A phenylalanine, set on a helix between a glutamate-rich surface and a glycine-rich loop, was the most distinctive residue of the site studied on bacterial 6,7-dimethyl-8-ribityllumazine synthase, an enzyme of riboflavin biosynthesis. The binder was a 65-residue minibinder. All structures and binding effects were computed, not measured, and may be mistaken.

Target sequence: MSSADKNLSSYSGEIPNLSSRVFGIVVAEWNEEITEPLYEGAVEVLLKHGIPKANIIRTNVPGTFELSLGAQWLAMKKGVDAVICLGCVIQGETRHFDFICNAVSIGITEVNLKFNKPVIFGVLTTDNKEQAFDRAGGKHGNKGDEAAITALKMLAQTI

Starting binder sequence: QPSERQLRRLRRVAERYEERYGIRLPPPEDLTDSDASPGSNTPQSRARNALYFLRKMLAKYEAEQ

Predicted starting complex, target first:
Amino acid sequence: MSSADKNLSSYSGEIPNLSSRVFGIVVAEWNEEITEPLYEGAVEVLLKHGIPKANIIRTNVPGTFELSLGAQWLAMKKGVDAVICLGCVIQGETRHFDFICNAVSIGITEVNLKFNKPVIFGVLTTDNKEQAFDRAGGKHGNKGDEAAITALKMLAQTI
Amino acid sequence: QPSERQLRRLRRVAERYEERYGIRLPPPEDLTDSDASPGSNTPQSRARNALYFLRKMLAKYEAEQ
């Protein structure tokens, strides 16, 4: 009997409708000591859920304000199923904190609706950089992990 | 004493700064508190201060576990 010789790993219980999905990740370069850990967390979650690395497309933008346009460039690609936006806005680093947070929230929402694709808000908005680290792989988890999980859950919806 | 995973994270951040500014940085595992250079605004100093911050936070996180 050769069925045991057929490599039983071919019967793995991966979720087939997600393993072929393609994810765009837009990463803000401002505060890379925070946003790079966010990116690593998001990628780790996607890989753990069966997404091949070849299906993860990264683009960088200068800062959080540019995330919505970067997301639009990825979302308009027919081969991209979801986009994860990763950024960090520290109140003590800018006098425009509220404007930037509002602009990126609205911009990302508009890309979601325009392209009818999940575009996930993975942006830390904190009072200081230590608080941001606590949510970028520190004691309060990783916002990038949460953003990737949200993207997976949105794509897993049966509509 | 950062874990191997944390050293890889530090190295990736260092590589991002090296690429963006066209500079070379010492290995992140060789950073010490005396390497911090407050007040300087050169690309080298900004990158070293960011790496020092990240290493400090990673060490603090491990000590709190």
């Amino acid at each position: 009997m050769s069925s045991a010789d057929k490599n039983l790993s071919s019967y793995s219980g991966e979720i087939p409708n997600l393993s072929s999905r393609v994810f765009g990740i837009v990463v803000a370069e401002w505060n890379e000591e925070i946003t790079e850990p966010l990116y690593e967390g998001a990628v780790e979650v996607l890989l753990k859920h069966g997404i091949p690395k070849a299906n993860i497309i990264r683009t960088n933008v200068p800062g959080t304000f540019e995330l919505s346009l970067g997301a639009q460039w990825l979302a308009m690609k027919k081969g991209v199923d979801a986009v994860i936006c990763l950024g960090c806005v520290i109140q003590g680093e800018t006098r425009h904190f509220d404007f930037i947070c509002n602009a990126v929230s609205i911009g990302i929402t508009e890309v979601n609706l325009k392209f009818n694709k999940p575009v996930i808000f993975g942006v830390l908005t904190t009072d200081n950089k230590e608080q941001a680290f606590d949510r970028a792989g520190g004691k309060h988890g990783n916002k990038g992990d949460e953003a990737a999980i949200t993207a997976l859950k949105m794509l897993a919806q049966t509509i | 004493q950062p874990s191997e995973r944390q050293l890889r994270r530090l190295r990736r951040v260092a590589e991002r700064y090296e690429e963006r500014y066209g500079i070379r940085l010492p290995p992140p595992e060789d950073l010490t508190d005396s390497d911090a250079s407050p007040g300087s605004n050169t690309p080298q100093s900004r990158a070293r201060n960011a790496l020092y911050f990240l290493r400090k936070m990673l060490a603090k996180y491990e000590a709190e576990q």

In the starting model, that phenylalanine, target F133, lay against F53, L54, M57 and L58 of the binder's second helix. The binder's first helix ran along the acidic surface, where its arginines paired with target E29, E32, E40 and E44.

Given P2->V, in the binder's N-terminal loop, the first design was expected to surpass the starting one in binding the target. The proline had made no lasting contact, whereas the valine rested against target G138 and K139. Nearby, binder Q6 reached target G137, and binder R9 gained contact with G41 and a salt bridge to D145, although binder R12 and V13 gave up some packing. Releasing the proline's backbone constraint may have let this end settle against the glycine-rich loop. The edit was kept.

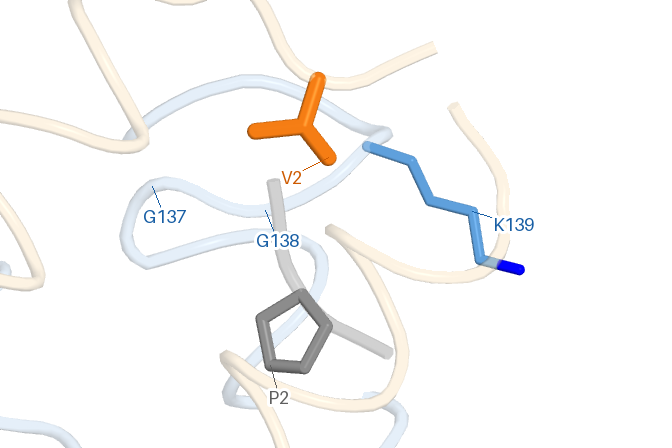
P2->V near target G137, G138 and K139, with the old binder laid onto the new pose, the old side chain in gray, the new one in orange and target residues in blue. Dashes in these pictures mark polar contacts in a single prediction; the discussion ignores those that don't recur across predictions.

A50->R, in the second helix, was flagged for a possible large loss of predicted affinity relative to the best design so far. The alanine had sat against target E32 and E33, and with arginine no reliable complex could be modelled. The charge looked complementary, but there was probably too little room for so long a side chain.

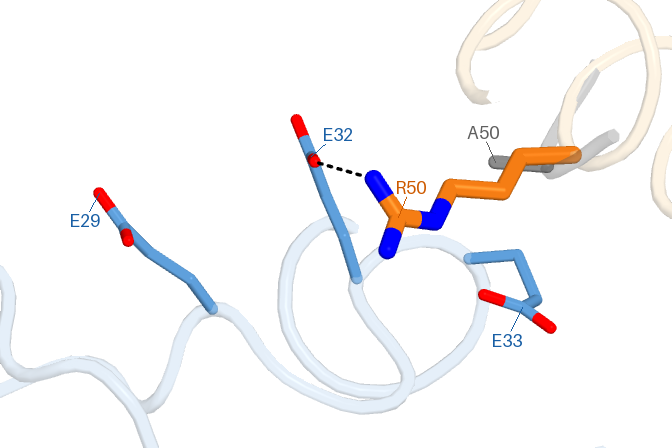
A50->R with target E29, E32 and E33.

For V2->P + R12->L + R46->P, the predicted binding outcome was a large loss, with no dependable pose. The edits removed the valine that had met target G138 and K139, took away the arginine bridging to E40 and E44, and put a proline into the second helix near target E32. Lost charge pairing and a disturbed helix were both plausible causes, but could not be separated.

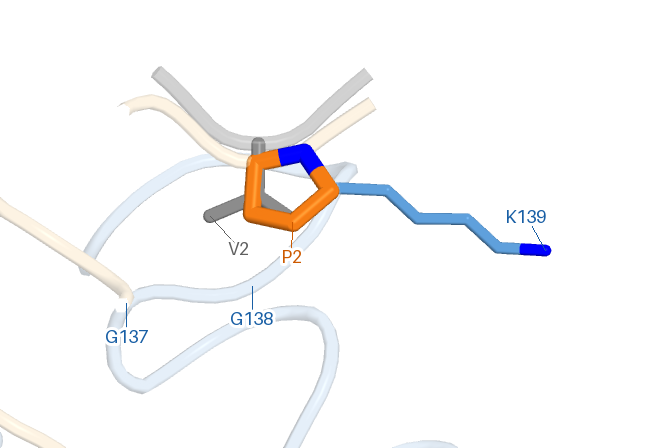
V2->P with target G137, G138 and K139.

Given V2->E + R9->N + R46->Q, the design was expected to bind far less well than the best design so far, and its placement was uncertain. Binder R9 had lain across target E40 and G41 while pairing with E44 and D145. Together the edits removed two positive charges and added a negative one, which probably suited this acidic site poorly.

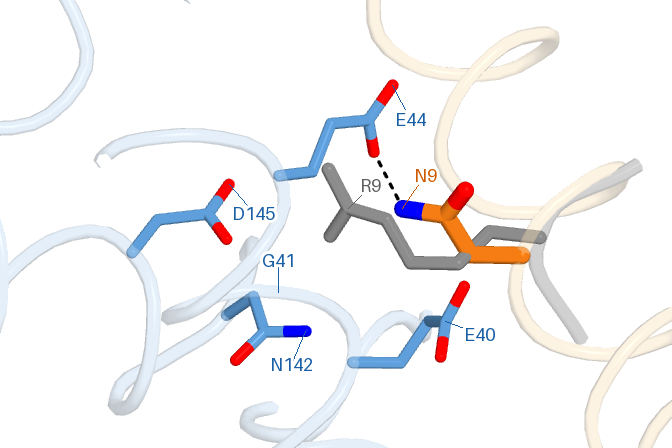
R9->N with target E40, G41, E44, N142 and D145.

A47->V raised a flag for a possible steep drop in computed affinity. This second-helix alanine had only grazed target E32, yet the valine design yielded no trustworthy pose. So marginal a contact did not explain the result, though a branched side chain might have strained the helix or its packing within the binder.

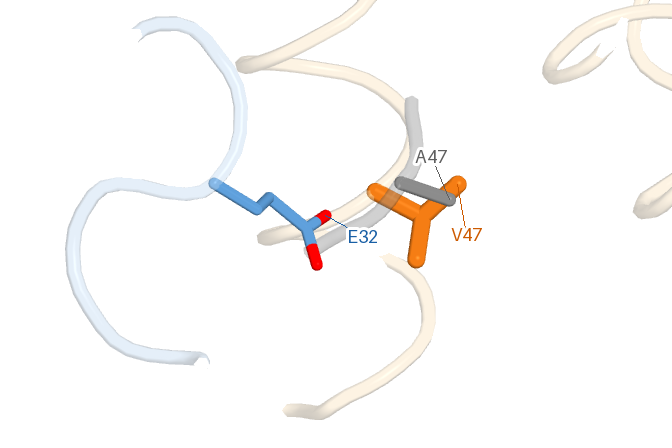
A47->V with target E32.

The outcome for Q6->A + V13->T + A50->G was a predicted loss in binding. Binder positions 6 and 50, once shortened, only brushed target G137 and E33, respectively. The threonine lay against target E36 and P37, where the valine had met P37 and E40, and binder R9 left G41. Thinner packing may have been responsible, but no edit could be singled out.

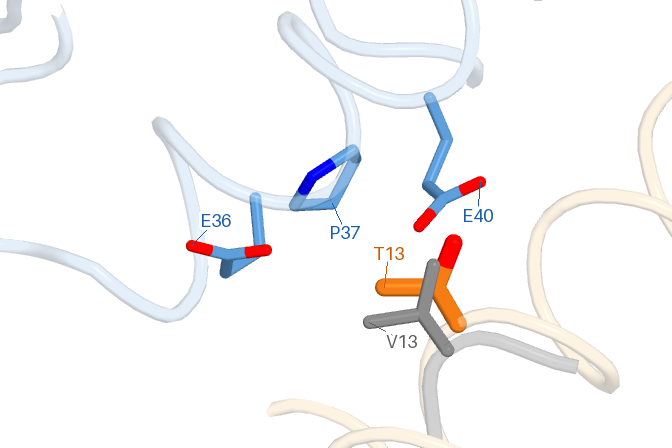
V13->T with target E36, P37 and E40.

With R5->Q + R9->K + Y61->N, the design was expected to fall far short of the best design so far in binding. Binder Q5 lacked the arginine's salt bridge to target E44, and K9 held E44 but not D145. At the end of the second helix, N61 only skimmed target G138 and K139, whereas the tyrosine had packed against F133 and G138 and hydrogen-bonded to D134. Binder V2 and Q6 also left the glycine-rich loop, and new contacts by V13 and R16 apparently did not compensate.

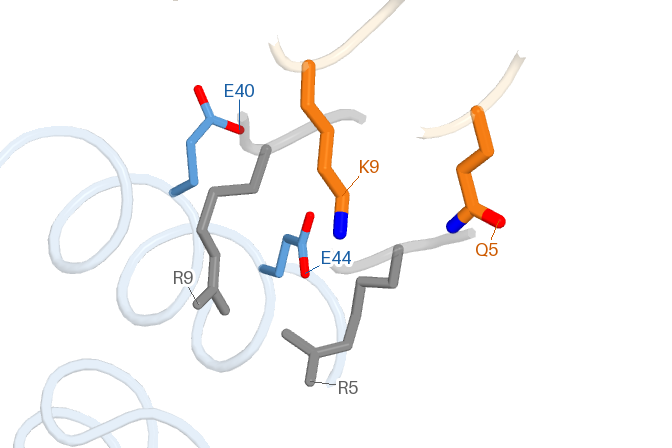
R9->K and R5->Q near target E40 and E44, with the old binder laid onto the new pose.

R46->Y was flagged for a possible large decline in predicted affinity, and no convincing complex emerged. The binder's arginine had made only glancing contact with target E32, so direct contacts explained little. Its charge may have mattered at longer range, or the ring may have fitted poorly near target W30.

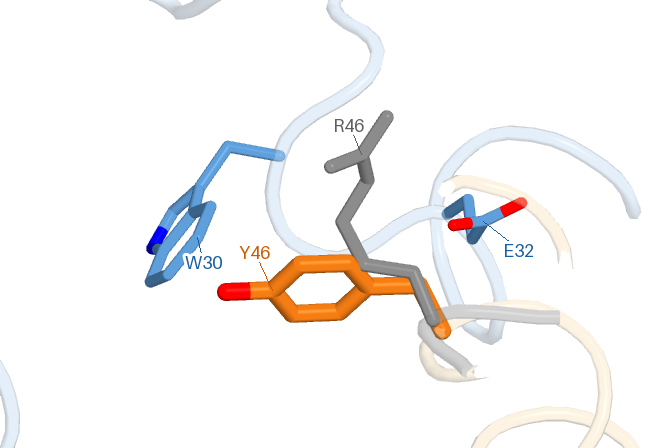
R46->Y near target W30 and E32, with the variant laid onto the earlier design's pose.

For R9->K alone, the modelled binding outcome was a loss. Lysine kept the salt bridge to target E44 but gave up D145 and the packing against E40 and G41, and binder Q6 slipped from G137. Charge alone thus seemed insufficient, perhaps because arginine's broad guanidinium group can span separate carboxylates. The decline was smaller than when R5->Q and Y61->N accompanied this edit, suggesting that one or both had added to it.

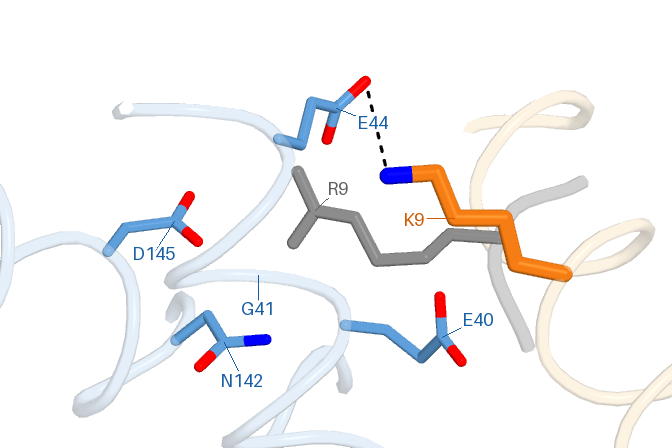
R9->K with target E40, G41, E44, N142 and D145.

Given F53->W, in the second helix, the design was expected to bind better than the best design so far. Tryptophan met the same target residues as phenylalanine, E33, K129 and F133, and its larger ring presumably covered them more fully. Binder R46 gained a salt bridge to target E32 and binder Y61 a hydrogen bond to the D134 backbone, while L10 and Y61 lost contact with target F133. The edit was carried forward alongside V2.

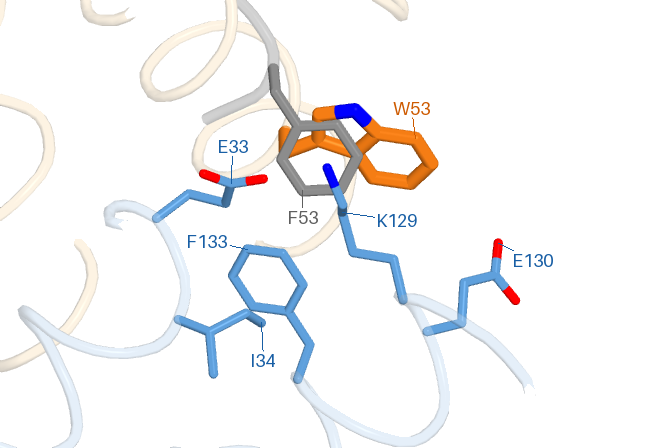
F53->W with target E33, I34, K129, E130 and F133.

V13->K, in the first helix, was flagged as probably making little difference to predicted affinity. The lysine traded packing against target P37 and E40 for a salt bridge to E40, and the pose shifted. Binder P38 and N41 reached target W30 and binder L10 regained F133, but V2, Q6 and R9 lost contact with G138, G137 and E40, respectively. The changes seemed to cancel, and valine was retained.

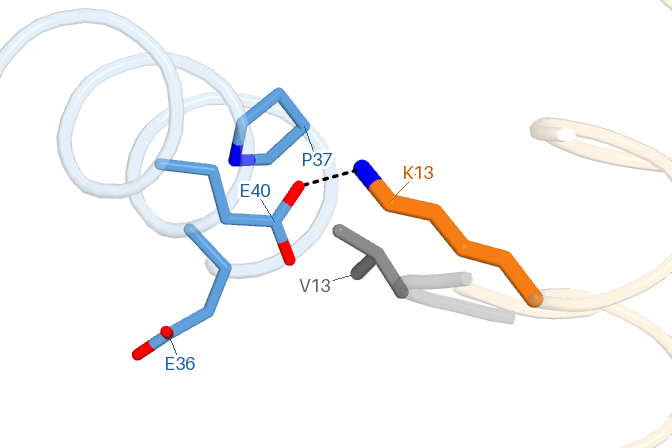
V13->K with target E36, P37 and E40.

The binding outcome computed for K60->A was a loss. This second-helix lysine had formed a salt bridge with target E130, and alanine made no persistent contact in its place. With no other contact changing, the ion pair appeared to be worth keeping.

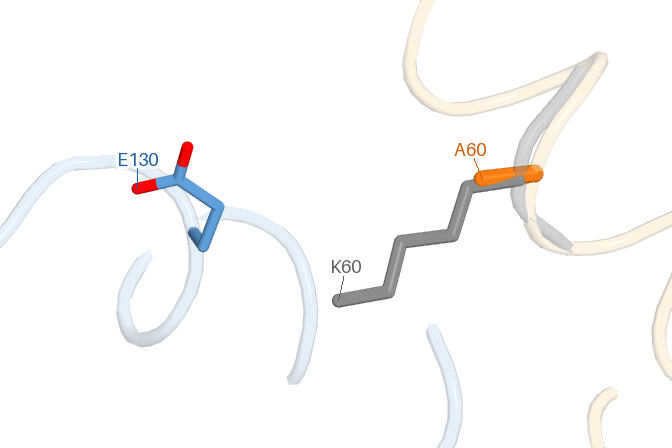
K60->A with target E130.

Given R9->L, binding was expected to be much weaker than for the best design so far, and no reliable pose was found. Leucine offered nonpolar bulk but could not replace the binder arginine's pairing with target E44 and D145. Taken with the milder result for lysine, this suggested that position 9 needed a positive charge and did best with arginine's shape.

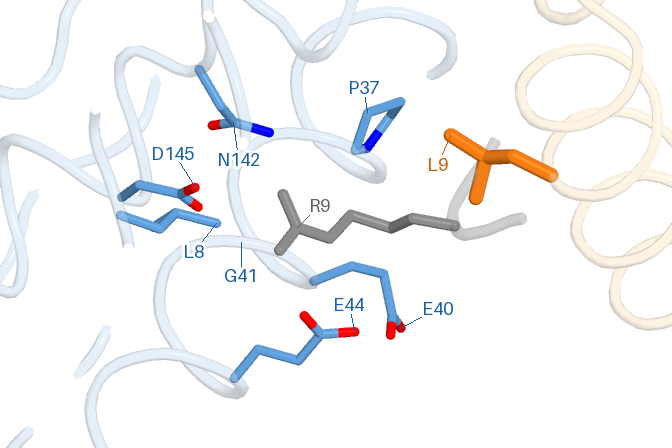
R9->L near target P37, E40, G41, E44 and D145, with the variant laid onto the earlier design's pose.

L10->F + Y17->I + A36->K was flagged for a possible gain in predicted affinity. In the first helix, L10 had touched only target P37, whereas F10 also reached F133, A136 and G137. Binder I17 stayed against target E32 but lost the tyrosine's hydrogen bond to it and its contact with E36. Binder position 36, in a loop, stayed clear of the target before and after. Elsewhere, binder Q6 hydrogen-bonded to target N142, and R46 exchanged its E32 salt bridge for packing against W30. The new ring offered the readiest explanation, but it was not tested alone, and all three edits were kept.

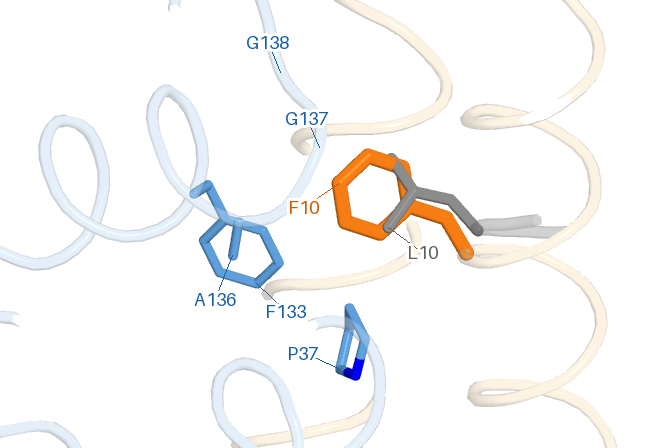
L10->F with target P37, F133, A136, G137 and G138.

For A50->T, the predicted outcome against the best design so far was a loss in binding. Threonine added contact with target E32 and a hydrogen bond to E33, but binder Q6 lost its bond to N142 and F10 drew away from A136. As with arginine here, extra bulk may have kept the binder from seating closely, despite the local gains.

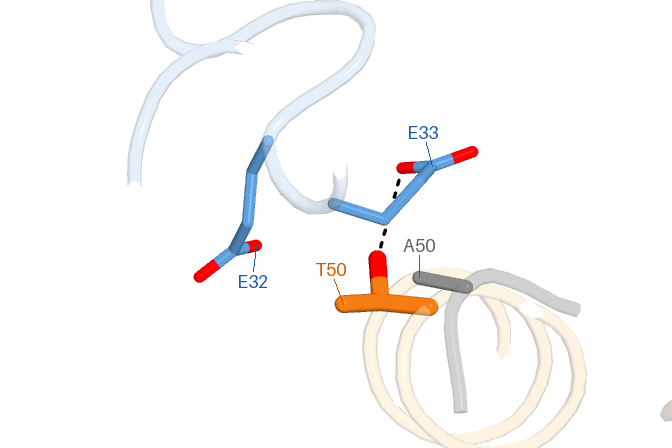
A50->T with target E32 and E33.

Given R20->K, in the first helix, the design was expected to surpass the best design so far in binding. The arginine had by then only brushed target E32, whereas lysine formed a salt bridge with it. Binder Y21 also came against E32 and F10 reached target G138, though Q6 lost its hydrogen bond to N142. The shorter side chain may have matched the distance to the carboxylate better, and the edit was kept.

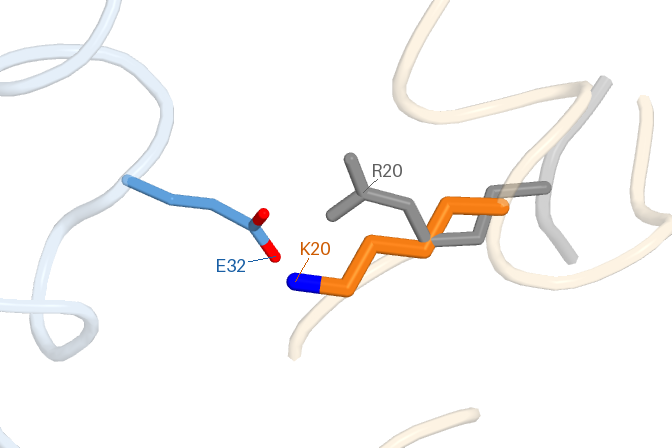
R20->K with target E32.

That design was the best overall. It carried P2->V + L10->F + Y17->I + R20->K + A36->K + F53->W, had a confidently modelled interface, and was predicted to bind far better than the starting design.

Final binder sequence: QVSERQLRRFRRVAERIEEKYGIRLPPPEDLTDSDKSPGSNTPQSRARNALYWLRKMLAKYEAEQ

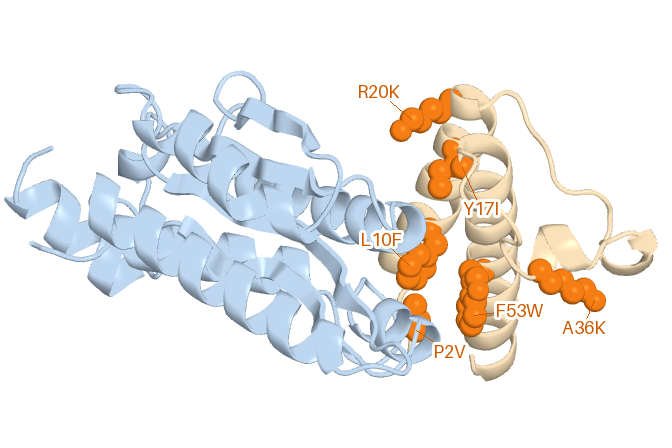
The whole final complex, with the target in pale blue, the binder in pale orange and side chains that differ from the start as orange spheres.

Overall, the predictions favored a nonpolar cluster around target F133, built from binder F10, W53, L54 and M57. Tryptophan was preferred to phenylalanine at position 53, while the support for F10 came only from a combined edit. The target's glycine-rich loop was met by binder V2, Q6, F10 and Y61, with valine preferred to proline at position 2 and Y61 also hydrogen-bonding to target D134.

Around that cluster, the predictions favored positive side chains matched to particular glutamates: binder R5 and R9 at target E44, R12 and R16 at E40, K20 at E32 and K60 at E130. Arginine and lysine were not interchangeable, since position 9 did better with arginine and position 20 with lysine, and an extra lysine at position 13 brought no predicted gain. The changes to avoid were removing the charge at binder positions 9 or 60, replacing R46 with tyrosine, and enlarging A47 or A50, where the models favored alanine even over a residue that added a hydrogen bond.